Mutating an antibody Fv against a DUF5678 domain-containing protein from Nitrososphaeria

The target sequence is: MPLEIVEKRDIEKLEKLKDNLDWFYSNYKYFKNYHKNQYIAIKDKRFLDKDIELEKLITRLKIKDYNDSIVIEFVY

The starting Fv, numbered sequentially along each chain, is: VH: EVQLLESGGGLVQPGGSLRLTCATSGFTFYNYIISWVRQAPGKGLEWVSSYNGSDGSTYYADSVKGRFTISRDNSKSTLSLHMNSLRAEDSALYFCAKSFNLKRLAVILFSWGQGTLVTVSS VL: DIQMTQSPSTLSASVGDRVTITCRASQSISRRLAWYQQKPGKAPKLLIYTASHLWSGVPSRFSGSGSGTEFTLTISSLQPDDFATYYCQHLLQYPITFGQGTKVEIK

Structure prediction before any mutation:
């Protein structure tokens, strides 16, 4: 696989993760009001799932490490 | 925004040991690499070590290999840097910082703590 | 190991000036470079990743360019908040290395 294609894929993954993180914090006031003390999973700049327990969320989503551009953040 | 918080710095004699801790409430490690970066007084930034939250891989600068060890406390969502055989040149402000875990794109440190000061002096 | 060399080490400028800082890598790193800003007594802040992309919340007066071994950080119109030390960092591989820093001072 050409180096230019591999580098582009890495940058695209980074951009997706950054977009999801930015989306989470732009909606943080809503999450703090409705989902305090929960883990929130974000994919494609959308809410994906939530759980009080991180391990349940990881298991339910069948998340493979670094295969999906899913961000999980905690609402405190 | 949630901030990383370092603790455990202090004054220690050469040859001594310290344990630094990087913490945040609700912090998940799975998507992130956590790195330690230090800055000696009046000097630039120096990478010390990194911990990959998904697979537990660790990386160390040559200057600290064999003396510093990273460990994770899963129950408290904290990461510790165990520093042994400390030398005067290890004196610095130690930051922990967070980056996304990307296999072929090394650490982009988008979130930093405020640092904890380590002074190694007789 | 990849060495990162910044120039100049210190730069004096006035508010409104266009400021350019350069960073050179000892080998090609493609576009795998980040820029950080650090004020005295504070932690560094990420400004730019992958040579030219602005991180969230970074003012548009900051821009980055370059590929291979030569990179620049530009501040189009220097503001009082921009007096700080700037560091480049390669993103290619372990070990991670930073440039030695460029201090931007008030003239």
């Amino acid at each position: 696989m050409p180096l230019e294609i591999v580098e582009k894929r890495d940058i695209e993954k980074l951009e997706k993760l950054k977009d999801n993180l930015d989306w989470f914090y732009s909606n943080y006031k809503y999450f703090k009001n409705y989902h305090k003390n929960q883990y929130i999973a974000i994919k494609d700049k959308r809410f994906l799932d939530k759980d009080i327990e991180l391990e349940k969320l990881i298991t339910r989503l069948k998340i493979k490490d670094y295969n999906d551009s899913i961000v999980i953040e905690f609402v405190y | 925004e949630v901030q990383l918080l370092e603790s455990g710095g202090g004054l220690v004699q050469p040859g001594g040991s310290l344990r630094l801790t990087c913490a945040t409430s609700g912090f998940t490690f799975y998507n992130y690499i956590i790195s330690w970066v230090r800055q000696a007084p009046g000097k630039g930034l120096e990478w010390v070590s990194s911990y990959n939250g998904s697979d537990g891989s660790t990386y160390y600068a040559d200057s600290v290999k064999g003396r510093f060890t990273i460990s994770r406390d899963n129950s408290k969502s904290t990461l510790s840097l165990h520093m042994n055989s400390l030398r005067a040149e290890d004196s610095a402000l130690y930051f922990c910082a967070k980056s996304f875990n990307l296999k072929r794109l090394a650490v982009i440190l988008f979130s930093w703590g405020q640092g904890t000061l380590v002074t190694v002096s007789s | 190991d990849i060495q990162m060399t910044q120039s100049p080490s210190t730069l004096s400028a006035s508010v409104g000036d266009r400021v350019t800082i350069t960073c050179r890598a000892s080998q090609s790193i493609s576009r795998r470079l980040a820029w950080y800003q650090q004020k005295p007594g504070k932690a560094p802040k990420l400004l730019i990743y992958t040579a030219s992309h602005l991180w969230s919340g970074v003012p548009s007066r900051f821009s980055g360019s370059g590929s291979g071994t030569e990179f620049t950080l530009t501040i189009s119109s220097l503001q009082p908040d921009d007096f700080a030390t700037y560091y480049c960092q390669h993103l290619l591989q372990y070990p991670i290395t930073f440039g030695q820093g460029t201090k931007v001072e008030i003239k």

Every structure and effect described here comes from computational prediction rather than measurement.

The first round mutates heavy Ser54 to Asn in CDR-H2 and light His53 to Arg in CDR-L2, and predicted binding is improved. Histidine only grazes target Glu15, whereas the longer, positively charged arginine forms a salt bridge with it. Neither residue at heavy 54 makes a steady contact, so the bridge is the likelier cause, although the mutations are not tested separately. Both are carried forward.

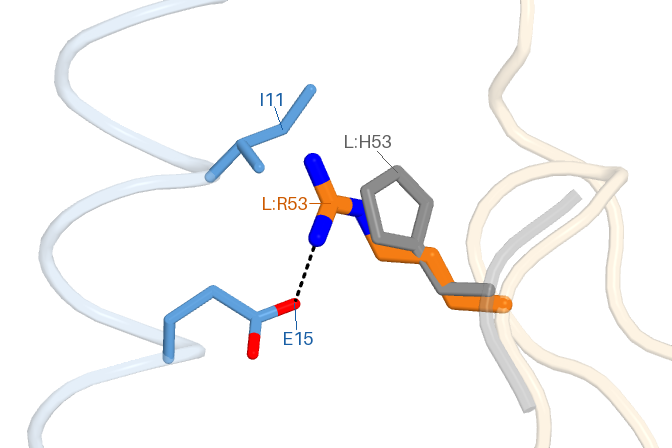
Light His53 to Arg near target Ile11 and Glu15, with the old side chain gray, the new one orange and target residues blue. Only one of the repeated predictions is pictured each time, with dashes for its possible hydrogen bonds; a bond that most other predictions lack is treated as absent in the text.

Heavy Phe110 to Asp in CDR-H3, together with light Leu54 to Phe, is expected to reduce affinity. Phe110 rests against target Leu21, a nonpolar contact that aspartate does not replace, and the binder shifts. Light 54 loses only a marginal contact with target Lys18. The pair is discarded.

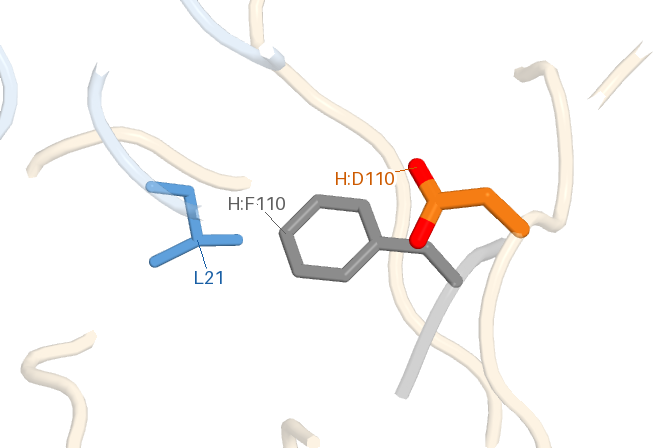
Heavy Phe110 to Asp beside target Leu21.

The next round combines heavy Gly26 to Asp in CDR-H1 with light Arg53 to Tyr and light Ser56 to Asp in CDR-L2. Predicted binding is sharply reduced. Heavy Asp26 gives up a backbone hydrogen bond to target Tyr39 and approaches target Glu73, while light Asp56 lies near target Asp22, a former hydrogen-bonding partner. Tyrosine contacts target Ile11 but forfeits the Glu15 bridge. Repulsion and the lost bridge may both contribute, and none of the mutations is kept.

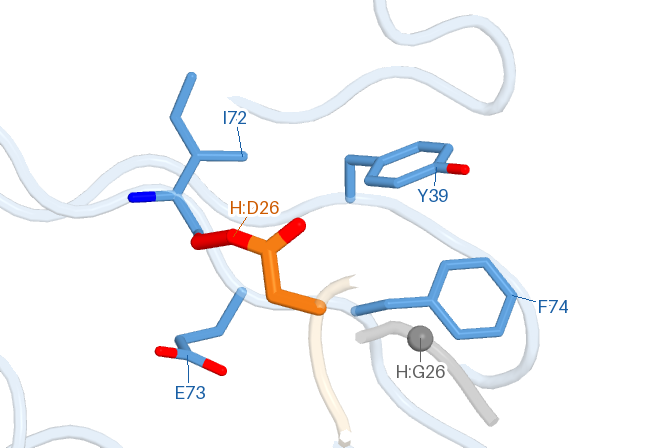
Heavy Gly26 to Asp near target Tyr39, Ile72, Glu73 and Phe74, with the old binder laid onto the new pose.

Mutating heavy Gly26 to Met, heavy Leu102 to Pro in CDR-H3 and light Arg32 to Tyr in CDR-L1 leaves predicted binding essentially unchanged. Methionine trades the backbone bond for packing against target Phe74 and Tyr76, and proline loses most of leucine's contact with target Lys13 and Leu14. Tyrosine replaces salt bridges to target Glu7 and Asp10 with packing and a hydrogen bond. Gains may offset losses, and the best design so far stands.

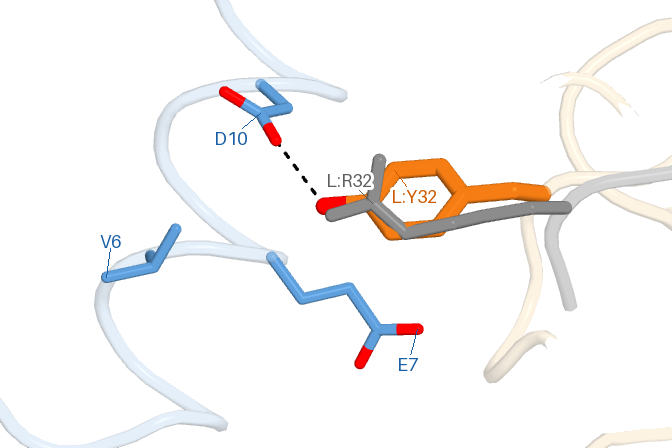
Light Arg32 to Tyr beside target Val6, Glu7 and Asp10.

Heavy Tyr30 to Phe in CDR-H1 and heavy Ile108 to Leu in CDR-H3 have little effect on predicted affinity. Both are conservative: the ring still lies against target Ile58 and Ile72, exchanging Ile70 for Ile63, and leucine still meets target Leu14. Neither is adopted.

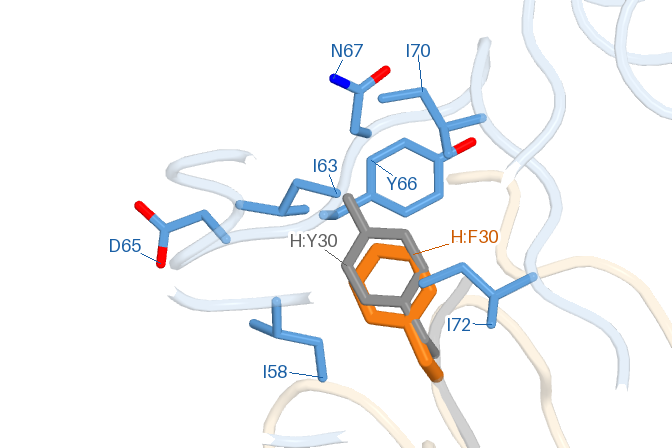
Heavy Tyr30 to Phe near target Ile58, Ile63, Ile70 and Ile72.

Heavy Thr28 to Ser in CDR-H1, with heavy Asn101 to Ala and Lys103 to Arg in CDR-H3, is predicted to stabilize the complex. Serine keeps contact with target Ile72 but not Leu54. Ala101 and Arg103, whose predecessors contribute little contact, make backbone hydrogen bonds to target Lys13 and Asp10, respectively. Heavy Tyr30 and Asn31 also gain hydrogen bonds, to target Asp68 and Lys13. The loops may be seated better, though no single mutation can be credited. All three join the best design so far.

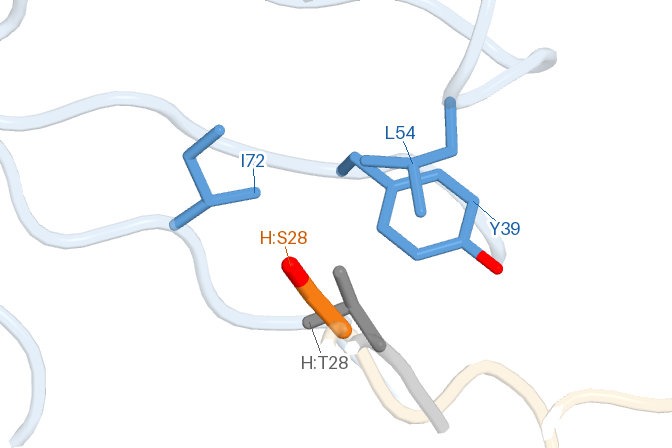
Heavy Thr28 to Ser near target Tyr39, Leu54 and Ile72.

With heavy Tyr30 to Met and light Trp55 to Glu in CDR-L2, predicted binding is about the same. Tyrosine by now touches target Ile63, Tyr66, Asp68, Ile70 and Ile72, whereas methionine, in a shifted pose, reaches only Ile58. Glutamate turns packing against target Lys18 into a salt bridge, but sits near Asp22. New contacts may compensate for those lost, and the pair is set aside.

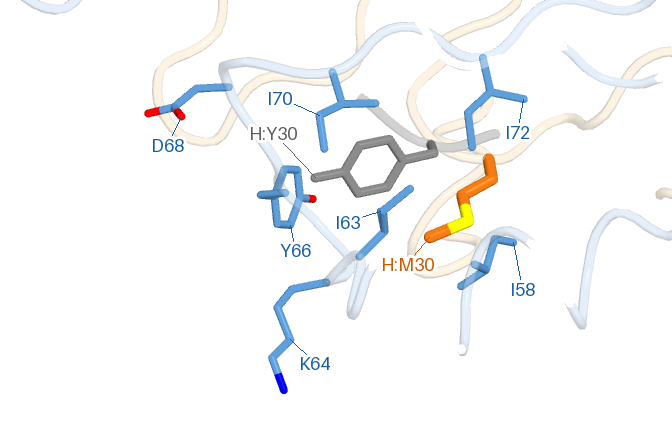
Heavy Tyr30 to Met among target Ile58, Ile63, Tyr66, Asp68, Ile70 and Ile72.

A round of heavy Tyr30 to Arg, light Leu54 to Ile and light Ser56 to Asp is expected to reduce affinity greatly. Arginine reaches target Ile58 and pairs with Asp65 but abandons the ring's contacts, and isoleucine makes no steady contact. Aspartate pairs with target Lys18 yet again lies near Asp22. The new salt bridges apparently cannot repay these costs, and the set is rejected.

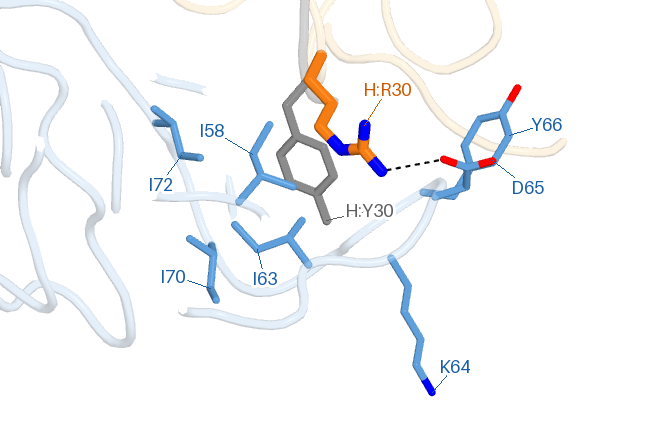
Heavy Tyr30 to Arg near target Ile58, Ile63, Asp65, Tyr66 and Ile72.

Heavy Phe110 to Glu, made alone, is predicted to destabilize the complex severely. Glutamate scarcely reaches target Leu21, the binder moves, and heavy Gly26 and Tyr30 lose hydrogen bonds. Together with the earlier aspartate, this suggests that an acid cannot replace the ring against this nonpolar residue. Phe110 stays.

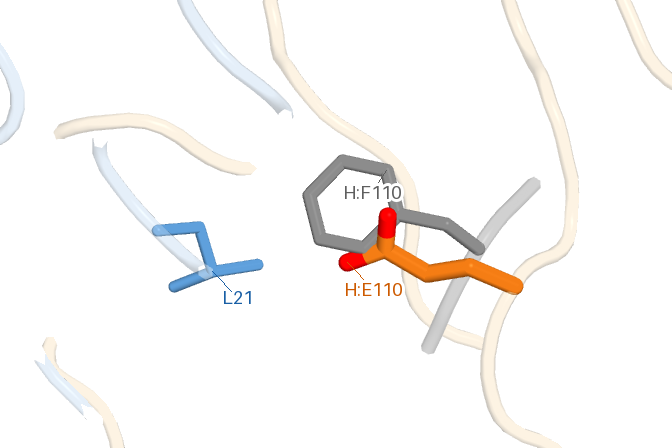
Heavy Phe110 to Glu beside target Leu21.

When heavy Tyr30 to Gln is paired with heavy Leu105 to Met in CDR-H3, predicted binding is reduced. Glutamine retains target Ile63 and bonds to the Lys64 backbone, but covers less of the loop. Methionine loses leucine's packing and backbone bond at target Asp10. Either loss could be responsible, and both mutations are dropped.

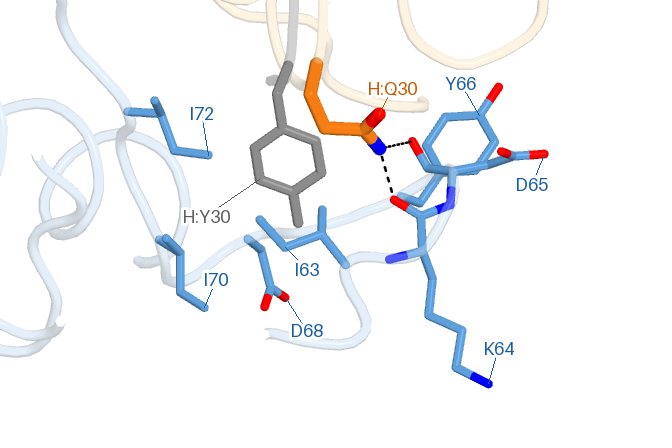
Heavy Tyr30 to Gln near target Ile63, Lys64, Tyr66, Asp68 and Ile70.

The single mutation light Ser56 to Gly is expected to enhance affinity. Glycine gives up serine's hydrogen bonds to target Lys18 and Asp22, so the local contacts do not explain the gain. Elsewhere, heavy Ser28 bonds to the target Ile72 backbone and light Thr50 meets target Ile11, while some other packing is lost. Removing the side chain may let the binder settle differently. This becomes the best design so far.

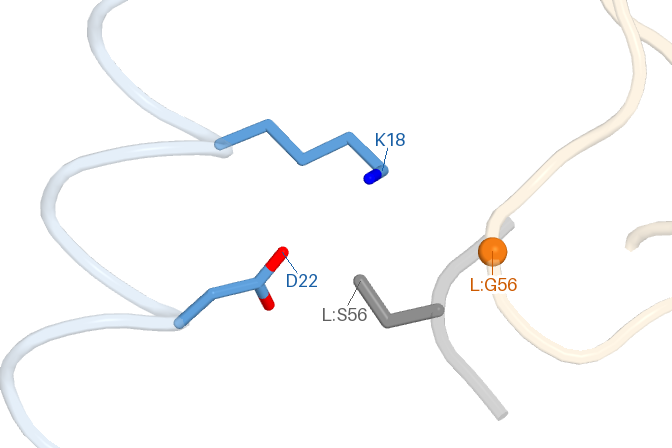
Light Ser56 to Gly beside target Lys18 and Asp22.

Heavy Tyr30 to Asn, Asn31 to Lys and Asn54 to Ile together reduce predicted binding markedly. Asn30 touches only target Ile58. Asn31 hydrogen bonds to target Lys13, Asp68 and the Ile70 backbone, a network that lysine exchanges for a salt bridge to Asp68. Ile54 lies against target Asp65 and Tyr66 but lacks the backbone bond that Asn54 now makes to Tyr66. The combined losses probably account for the decline, and nothing is retained.

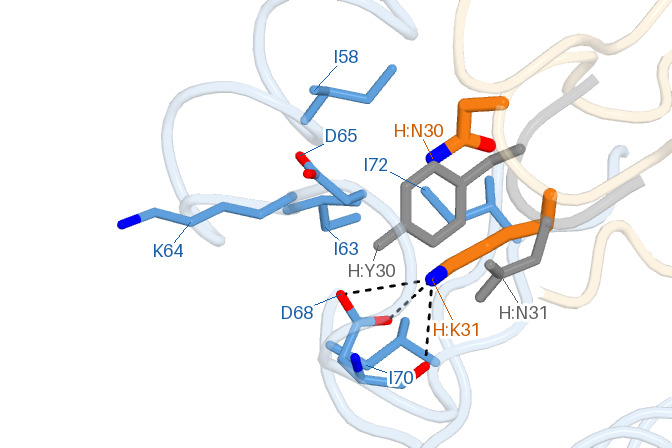
Heavy Asn31 to Lys and Tyr30 to Asn near target Ile58, Ile63, Asp68, Ile70 and Ile72.

Heavy Asn54 to Val with heavy Ala101 to Ser is predicted to destabilize the complex. Serine preserves the backbone bond to target Lys13, but valine loses hold of target Tyr66, as does heavy Tyr30. That makes the short, branched valine the likelier cause. Neither mutation is carried forward.

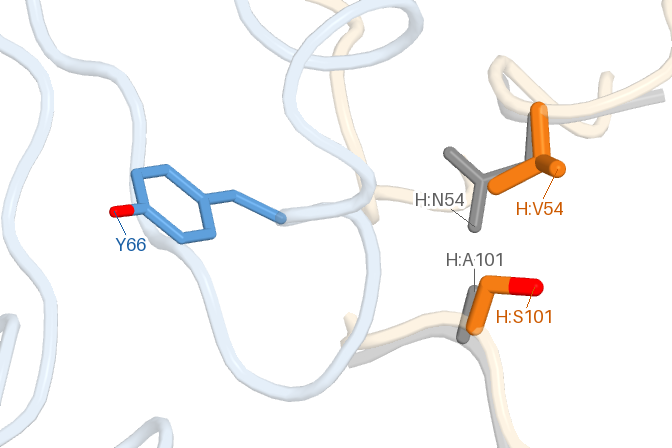
Heavy Ala101 to Ser and Asn54 to Val, with target Tyr66.

For heavy Asn54 to Tyr alone, predicted binding is reduced. The larger residue hydrogen bonds to the backbone of target Lys64, Asp65 and Tyr66, yet heavy Tyr30 loses its packing against Tyr66. The new ring may disturb this neighboring contact at a cost that its own bonds do not cover. Asn54 remains.

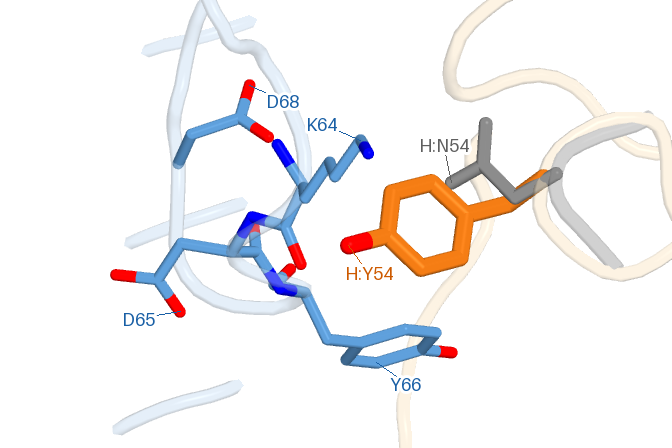
Heavy Asn54 to Tyr beside target Lys64, Asp65, Tyr66 and Asp68.

Heavy Asn54 to Lys and heavy Ile108 to Val are expected to reduce affinity substantially. Position 108 only brushes target Leu14 with either residue. Lysine bonds to the target Asp65 backbone without forming a salt bridge, and heavy Tyr30 loses both its Tyr66 packing and its Asp68 hydrogen bond. Disturbance around this target loop is again plausible, and the pair is rejected.

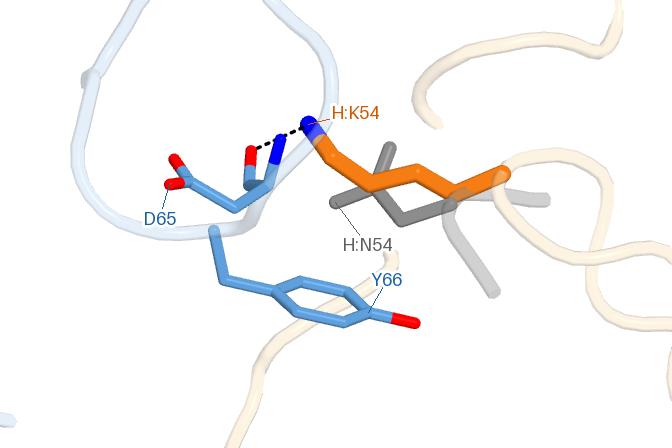
Heavy Asn54 to Lys beside target Asp65 and Tyr66.

Mutating only heavy Phe100 to Ser in CDR-H3 reduces predicted binding drastically. The ring covers Leu14, Leu17 and Lys18 on the target helix, a largely nonpolar surface that small, polar serine cannot fill. Other binder residues pick up Leu17, but contacts with target Tyr76 are lost. Phe100 appears to be an anchor and is retained.

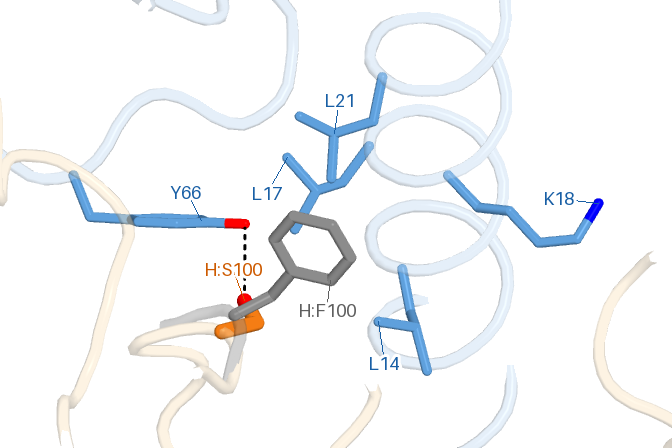
Heavy Phe100 to Ser near target Leu14, Leu17, Lys18 and Leu21.

Heavy Tyr30 to Leu, Asn54 to Tyr and Ala101 to Gln are predicted to destabilize the complex strongly. Leucine keeps only target Ile63, tyrosine moves from target Tyr66 toward Lys64 and Asp65, and glutamine preserves the backbone bond to target Lys13. The decline exceeds that for Tyr54 alone, suggesting an added cost from the other mutations. The set is discarded.

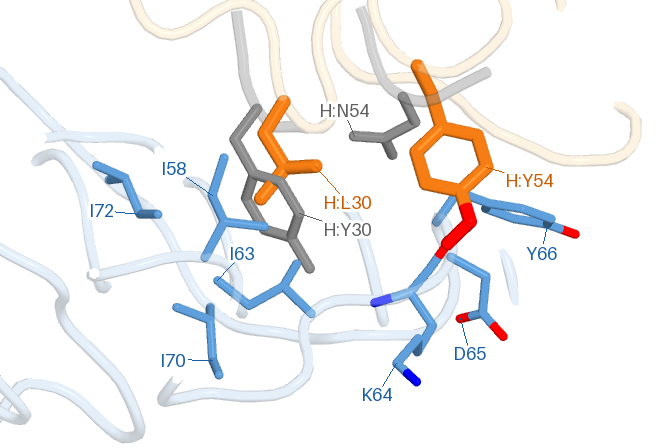
Heavy Tyr30 to Leu and Asn54 to Tyr near target Ile63, Lys64, Asp65 and Tyr66.

The best design overall carries heavy Ser28, Asn54, Ala101 and Arg103 with light Arg53 and Gly56. Its interface is confidently modelled, and its predicted binding is greatly improved over the start.

Its sequence is: VH: EVQLLESGGGLVQPGGSLRLTCATSGFSFYNYIISWVRQAPGKGLEWVSSYNGNDGSTYYADSVKGRFTISRDNSKSTLSLHMNSLRAEDSALYFCAKSFALRRLAVILFSWGQGTLVTVSS VL: DIQMTQSPSTLSASVGDRVTITCRASQSISRRLAWYQQKPGKAPKLLIYTASRLWGGVPSRFSGSGSGTEFTLTISSLQPDDFATYYCQHLLQYPITFGQGTKVEIK

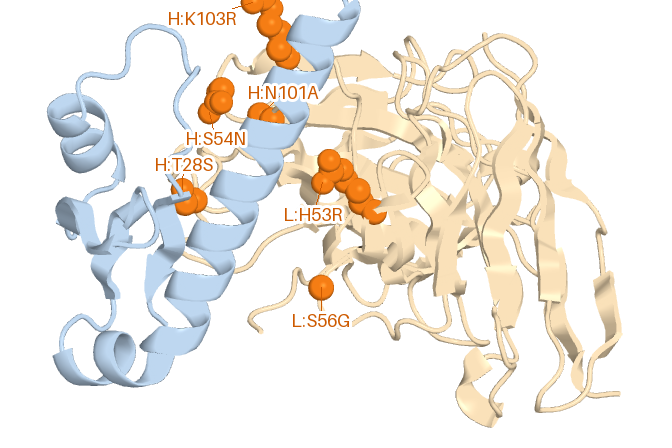
The whole final complex, with the target pale blue, the binder pale orange and side chains that differ from the start as orange spheres.

The predictions favor large nonpolar side chains against the target's Leu14, Leu17 and Leu21, supplied by heavy Phe100 and Phe110, the positions with the clearest evidence from single mutations. They also favor backbone hydrogen bonds from CDR-H3 to target Asp10 and Lys13, arginine at light 53 opposite target Glu15, and glycine at light 56. Around target residues 63 to 72, the preferred arrangement is tyrosine at heavy 30 with compact, polar asparagines at heavy 31 and 54, although phenylalanine and methionine at heavy 30 are tolerated in combination with other mutations.

The predictions argue against serine at heavy 100, acids at heavy 110 and tyrosine at heavy 54. On evidence from combined mutations only, they also disfavor valine, isoleucine or lysine at heavy 54, and aspartate at heavy 26 or light 56, where it faces a target acid.